The target is a DUF3024 domain-containing protein from Actinomycetes.

Target sequence: MTMPEADLLRIGRWCREQVPEHLWDHVRVEAEIADRHVTIIETRLPWDGQGVWTRFPIARLRYTATTGQWSIS

Starting minibinder: MSRSVQIRFYMMKLSKYVIIASKELNALYDELRDAVMAEDRERVRRILEEMRSFLRANRSSYSEEIARKLEEHIERILSLL

Structure prediction before any mutation:
Amino acid sequence: MTMPEADLLRIGRWCREQVPEHLWDHVRVEAEIADRHVTIIETRLPWDGQGVWTRFPIARLRYTATTGQWSIS
Amino acid sequence: MSRSVQIRFYMMKLSKYVIIASKELNALYDELRDAVMAEDRERVRRILEEMRSFLRANRSSYSEEIARKLEEHIERILSLL
Repeated sequence: MTMPEADLLRIGRWCREQVPEHLWDHVRVEAEIADRHVTIIETRLPWDGQGVWTRFPIARLRYTATTGQWSIS
Repeated sequence: MSRSVQIRFYMMKLSKYVIIASKELNALYDELRDAVMAEDRERVRRILEEMRSFLRANRSSYSEEIARKLEEHIERILSLL
């Protein structure tokens, strides 16, 4: 894997810190890893508890291996 | 950090207060997500203004802290438009 594991762990921890645990049955922030990108996603269950979790992309983080740098788009 | 990312970041922060607020504010938040994803700035503004109006009209239904956080984040997003 070209993305540093320490960076991925830090991103994951940041995501978990965004929503208090008692709300995780209804709202979460997650890191979706694909290729050299990490997408920060807010997921929510409808207010009445009926239906499916919906996704809202917050930001896309791109890792550039040649520079070792992350960028936000 | 782009303006669009900043708006979405503040929407993420707003979400946890909205989820415990009311059925009406949650419905507006879902519409707000759609408007932001569609990049429809005027619709985003209208929905935020409606959320603000609803909150002000129903202020007694919320704790002081929740009402303050809701208004704070709504105003912040409006300022970024």

All structures and binding effects described here are computed, not measured.

The first step, Asp30Ala, removes a carboxylate on the binder's second helix that forms a salt bridge with target Arg44. Compared with the starting design, the variant is predicted to bind better, and it becomes the template for further edits. Ala30 makes no lasting contact, but binder Ile19 now meets target Arg44, and binder Arg33 trades hydrogen bonds to the target backbone at Thr54 and Arg55 for one at Glu42. This rearrangement may outweigh the lost ion pair.

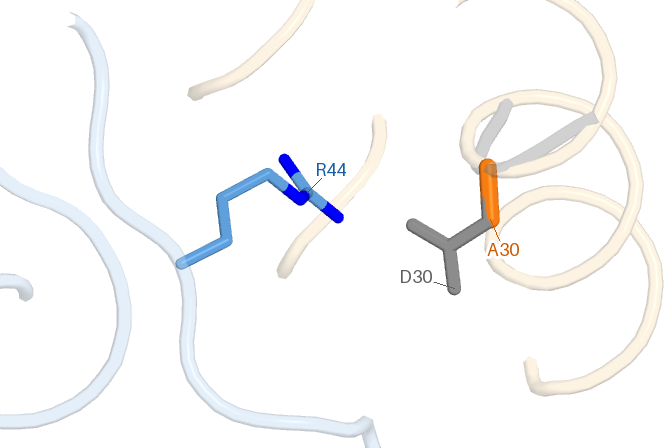
Asp30Ala beside target Arg44, with the old side chain gray, the new one orange and the target blue. Here and below, any dashes link polar atoms that lie close in one sampled model; the discussion ignores those that don't recur across predictions.

The next step combines Phe9Met, Lys16Pro and Ile20Glu on the first helix. Phe9 rests against target Trp14, Ile58 and Ala59, while the other two only graze the region around target Leu23. The variant shows better predicted binding and becomes the template. Met9 retains target Trp14 and Ile58, Pro16 remains peripheral, and Glu20 lies against target Leu23 and hydrogen-bonds to His22. That bond plausibly helps, though the edits are not separated here.

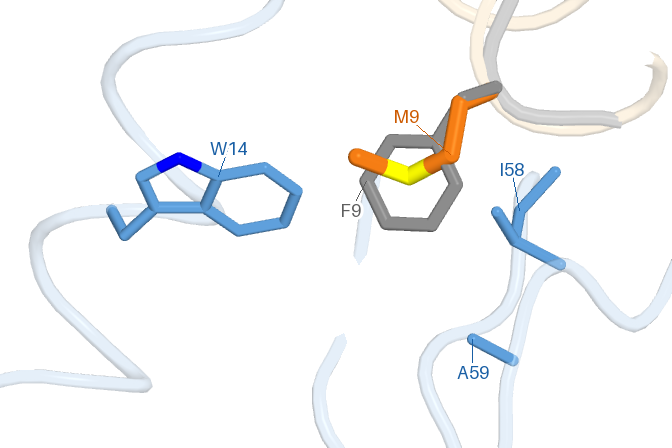
Phe9Met with target Trp14, Ile58 and Ala59.

Val5Tyr, Arg8Met and Ile19Leu come together. Val5 touches target Ile72 and Ser73; Arg8 lies along target Phe56 and Ile58 and hydrogen-bonds to the Pro57 backbone; Ile19 meets target His26, Val27 and Arg44. Should these edits be adopted, the target is expected to be held far more weakly. All three new side chains find packing partners, but Met8 cannot make the backbone bond, one possible cause.

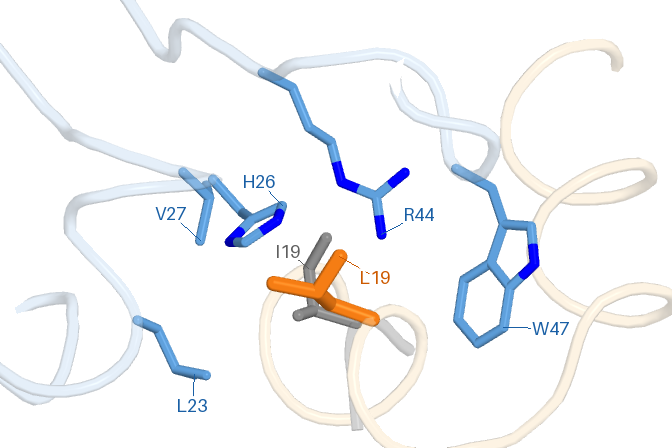
Ile19Leu with target Leu23, His26, Val27, Arg44 and Trp47.

Ile19Leu returns with Val5Leu and Met9Tyr, which replaces the methionine against target Trp14 and Ile58. Introduce these and the prediction is essentially no shift in binding, so the template stands. Leu5 adds target Ala59, Tyr9 makes only glancing contact, and Leu19 exchanges target Arg44 for Leu23. Leu19 alone therefore seems unlikely to explain the preceding loss.

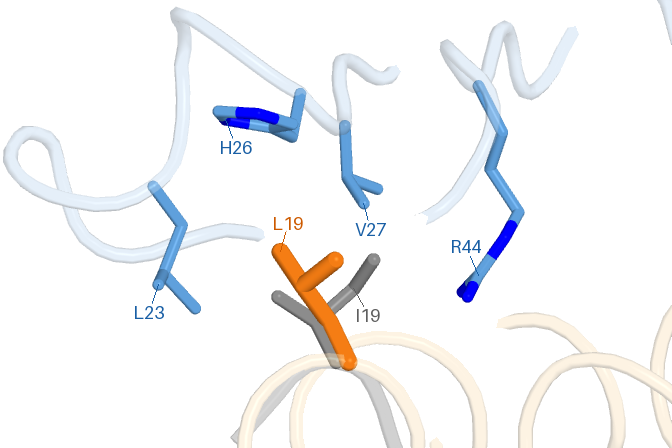
Ile19Leu with target Leu23, His26, Val27 and Arg44.

Pro16Lys and Glu20Ile restore two starting residues, accompanied by Asp34Glu. Pro16 skims the target, Glu20 bonds to target His22, and Asp34 has no stable partner. Set against the template, the variant's computed binding is worse. Lys16 leans on target Pro20, Ile20 only brushes target Leu23, and Glu34 stays unengaged. The missing hydrogen bond is the likeliest cause.

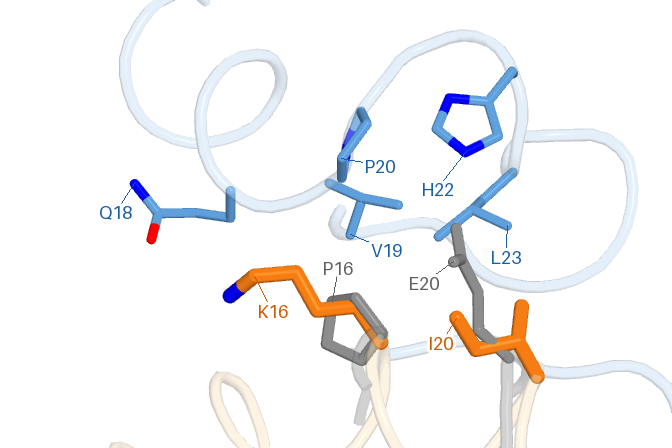
Pro16Lys and Glu20Ile with target Gln18, Val19, Pro20, His22 and Leu23.

Met37Leu alters a second-helix residue resting on target Phe56. The variant shows about the same predicted binding and is not carried forward. Leu37 keeps that contact and adds target Pro57, suggesting that either hydrophobic side chain covers the ring adequately.

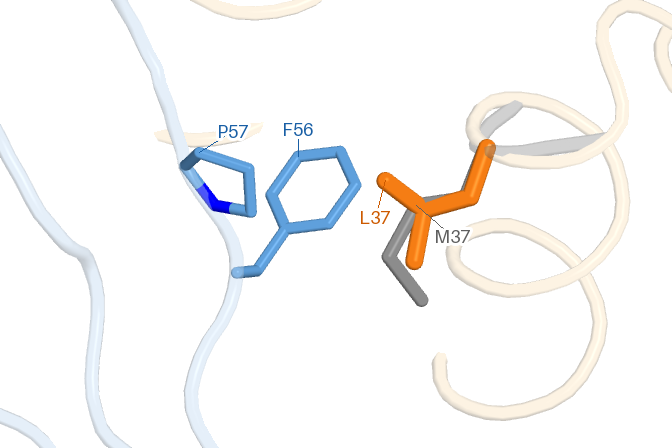
Met37Leu with target Phe56 and Pro57.

Met9Tyr is now made alone, at the contact with target Trp14 and Ile58. Should it be adopted, the target is expected to be held about as tightly, so Met9 stays. Tyr9 keeps target Trp14 but loses Ile58. The site apparently accepts a ring or a flexible chain.

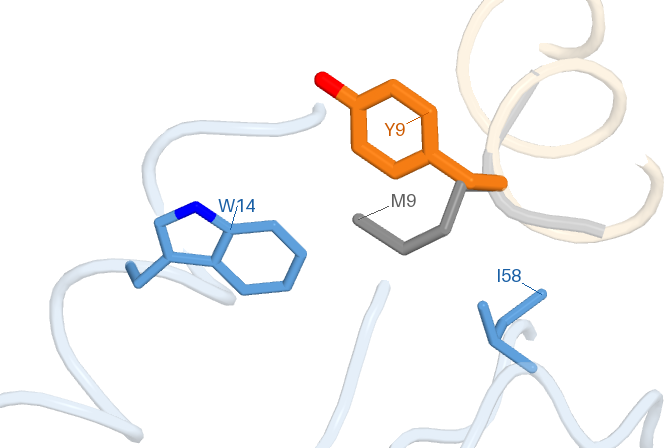
Met9Tyr with target Trp14 and Ile58.

Pro16Phe, Ile19His and Glu20His place aromatic rings where the binder skims target Pro20, touches Val27 and Arg44, and bonds to His22. Introduce them and the result is a large decline in modelled binding. Phe16 packs broadly, but His19 loses target Val27 and Arg44, and His20 meets target His22 without a hydrogen bond. Added packing seemingly cannot replace these specific interactions.

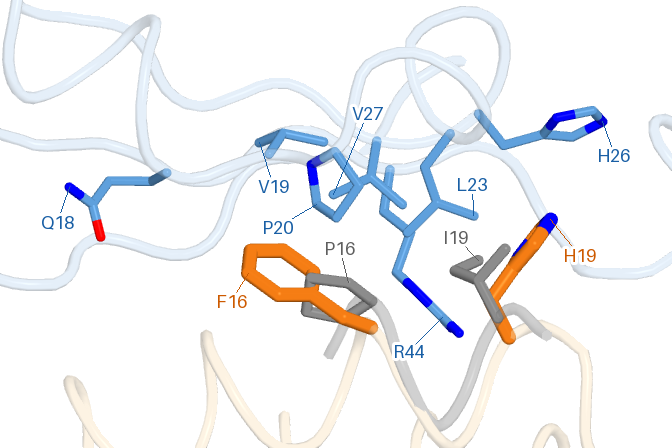
Pro16Phe and Ile19His with target Gln18, Pro20, Leu23, His26, Val27 and Arg44.

Arg8Glu reverses the charge of the residue that lies along target Phe56 and Ile58 and bonds to the Pro57 backbone. Weighed against the template, the variant is predicted to bind far worse. It cannot be placed reliably on the target, so its contacts are unknown. A carboxylate cannot donate a hydrogen bond to a backbone carbonyl, which may be part of the reason.

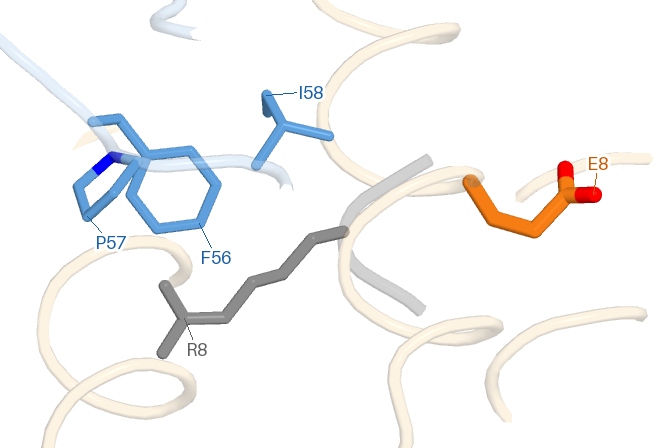
Arg8Glu, laid onto the template's pose, with target Phe56, Pro57 and Ile58.

Arg8Leu, Met11Ile and Ile19Trp change two residues on target Phe56 and one against target His26, Val27 and Arg44. The variant shows poorer predicted binding. Leu8 and Ile11 preserve the packing, and Trp19 extends to target Leu45, Pro46 and Trp47. However, the bonds from binder positions 8 and 33 to the target backbone disappear, perhaps costing more than the indole gains.

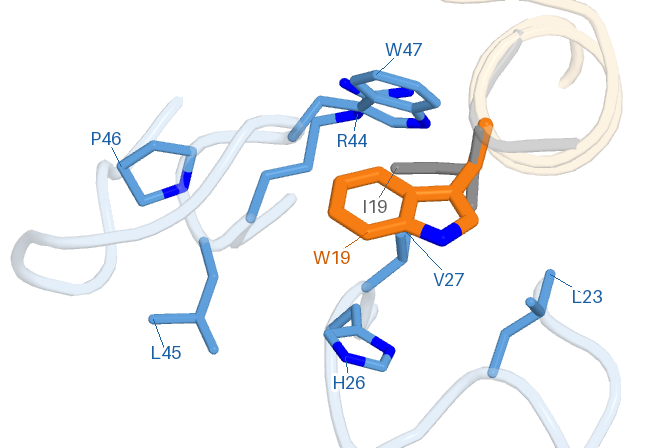
Ile19Trp with target His26, Val27 and Arg44 through Trp47.

Glu20Leu replaces only the glutamate that engages target His22 and Leu23. Should it be adopted, the target is expected to be held far more weakly. Leu20 touches target Leu23 and His26 but offers no hydrogen bond, and binder Ile19 slips off target Arg44. This isolated edit supports a need for a polar partner opposite target His22.

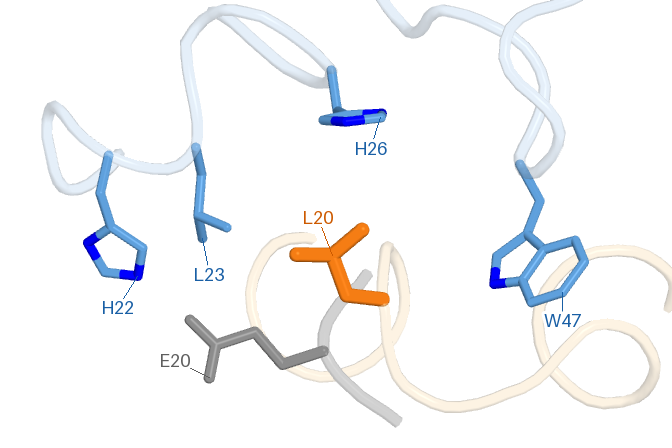
Glu20Leu with target His22, Leu23, His26 and Trp47.

Another step joins Met12Ser, Ser22Met and Arg33Met. Met12 sits among target Trp14, Gln18 and Val29; Ser22, in the binder's loop, grazes target Trp47; Arg33 forms a salt bridge with target Glu42 and hydrogen-bonds to its backbone and to Thr54. Introduce these and predicted binding falls steeply. Ser12 touches only target Ile58, Met22 finds no steady partner, and Met33 merely rests on target Thr54 and Phe56. Lost hydrophobic bulk and lost polar bonds could both contribute.

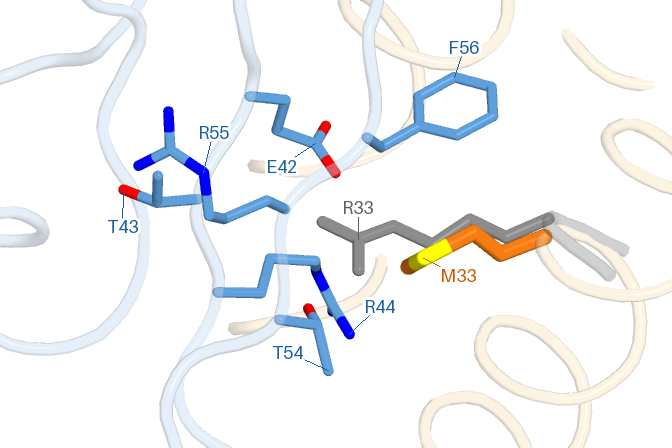
Arg33Met with target Glu42 through Arg44 and Thr54 through Phe56.

Ser15Gly, Val18Ala and Lys23Pro follow. Ser15 hydrogen-bonds to target Glu42 and Arg44, Val18 brushes target Arg44 and Trp47, and Lys23 lies against that tryptophan. Compared with the template, the variant's computed binding is far worse. None of the new residues holds a contact. Glycine and proline can also unsettle helices, so the cause cannot be assigned to one edit.

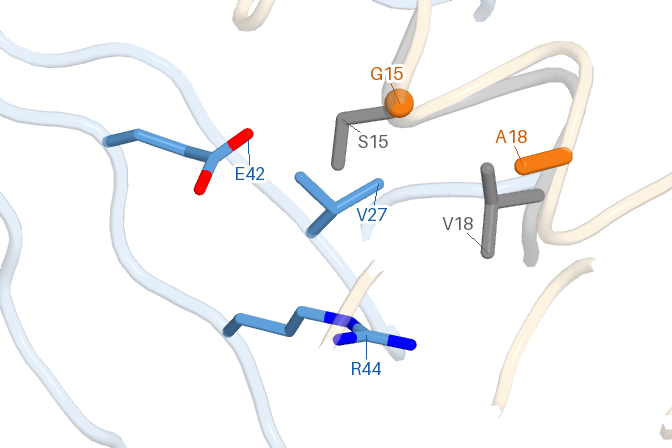
Ser15Gly and Val18Ala with target Val27, Glu42 and Arg44.

Asn26Leu exchanges a second-helix amide that hydrogen-bonds to target Arg44 and touches Trp47. The variant shows poorer modelled binding. Leu26 keeps the tryptophan contact without the bond, and binder Arg33 releases the backbone of target Glu42. As asparagine and leucine are similar in size, polarity probably makes the difference.

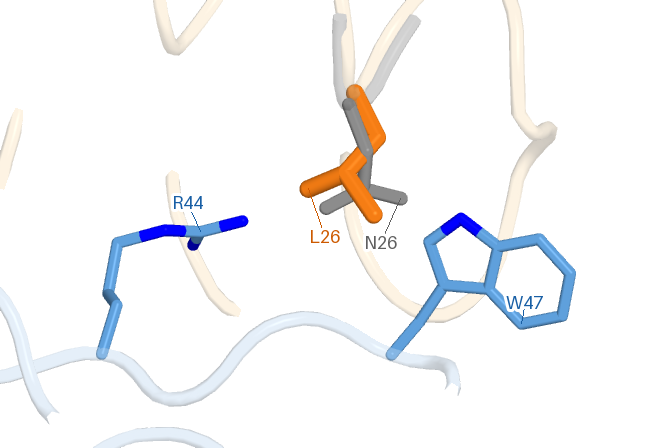
Asn26Leu with target Arg44 and Trp47.

Ile19Pro, Lys23Ser and Arg33Gln affect the packing around target Val27, the contact with Trp47 and the salt bridge to Glu42, respectively. Should they be adopted, the target is expected to be held more weakly. Pro19 shifts to target Trp47, which Ser23 scarcely reaches. Gln33 hydrogen-bonds to target Glu42 but has no charge to pair with it, one of several plausible costs.

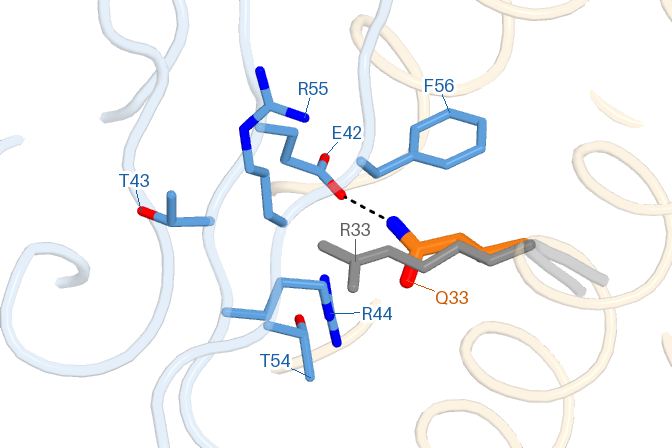
Arg33Gln with target Glu42 through Arg44 and Thr54 through Phe56.

Arg8Lys, Lys13Arg and Ile19Val change the residues that bond to the target's Pro57 backbone, bond to its Gln18 and pack around its Val27. Introduce them and there is no appreciable shift in predicted binding, so the template stays. Lys8 retains the packing without the bond, Arg13 only brushes target Gln18, and Val19 keeps just target Val27. The contacts do not explain this tolerance, but it suggests that positive charge at binder position 8 matters more than the backbone bond.

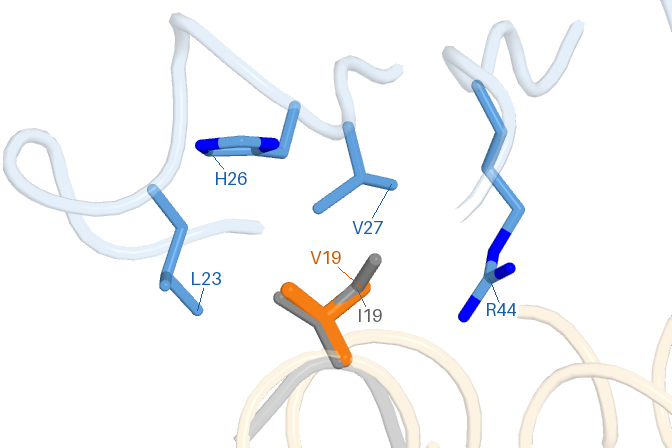
Ile19Val with target Leu23, His26, Val27 and Arg44.

The best design carries Phe9Met, Lys16Pro, Ile20Glu and Asp30Ala. It is predicted to bind far better than the start, through a confidently modelled interface.

Final sequence: MSRSVQIRMYMMKLSPYVIEASKELNALYAELRDAVMAEDRERVRRILEEMRSFLRANRSSYSEEIARKLEEHIERILSLL

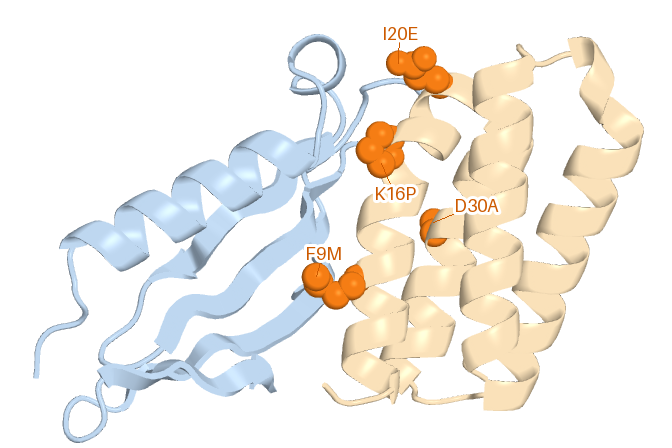
The final complex, with the target pale blue, the binder pale orange and the changed side chains as orange spheres.

The predictions favor a binder whose two contacting helices set specific polar groups amid hydrophobic packing. Single edits give the clearest support to Arg8 near target Pro57, Glu20 opposite target His22 and Asn26 beside target Arg44, and they favor alanine over aspartate at binder position 30. Combined edits suggest, less firmly, that lysine can serve at position 8, that Ser15 and Arg33 should keep their bonds to target Glu42, and that Met12 should keep its bulk against target Trp14.

There is latitude for methionine or tyrosine at binder position 9, methionine or leucine at 37, and apparently branched aliphatic residues at 5 and 19. The predictions disfavor a negative charge at 8, hydrophobic replacements at 20 and 26, and extra packing bought at the expense of the polar contacts.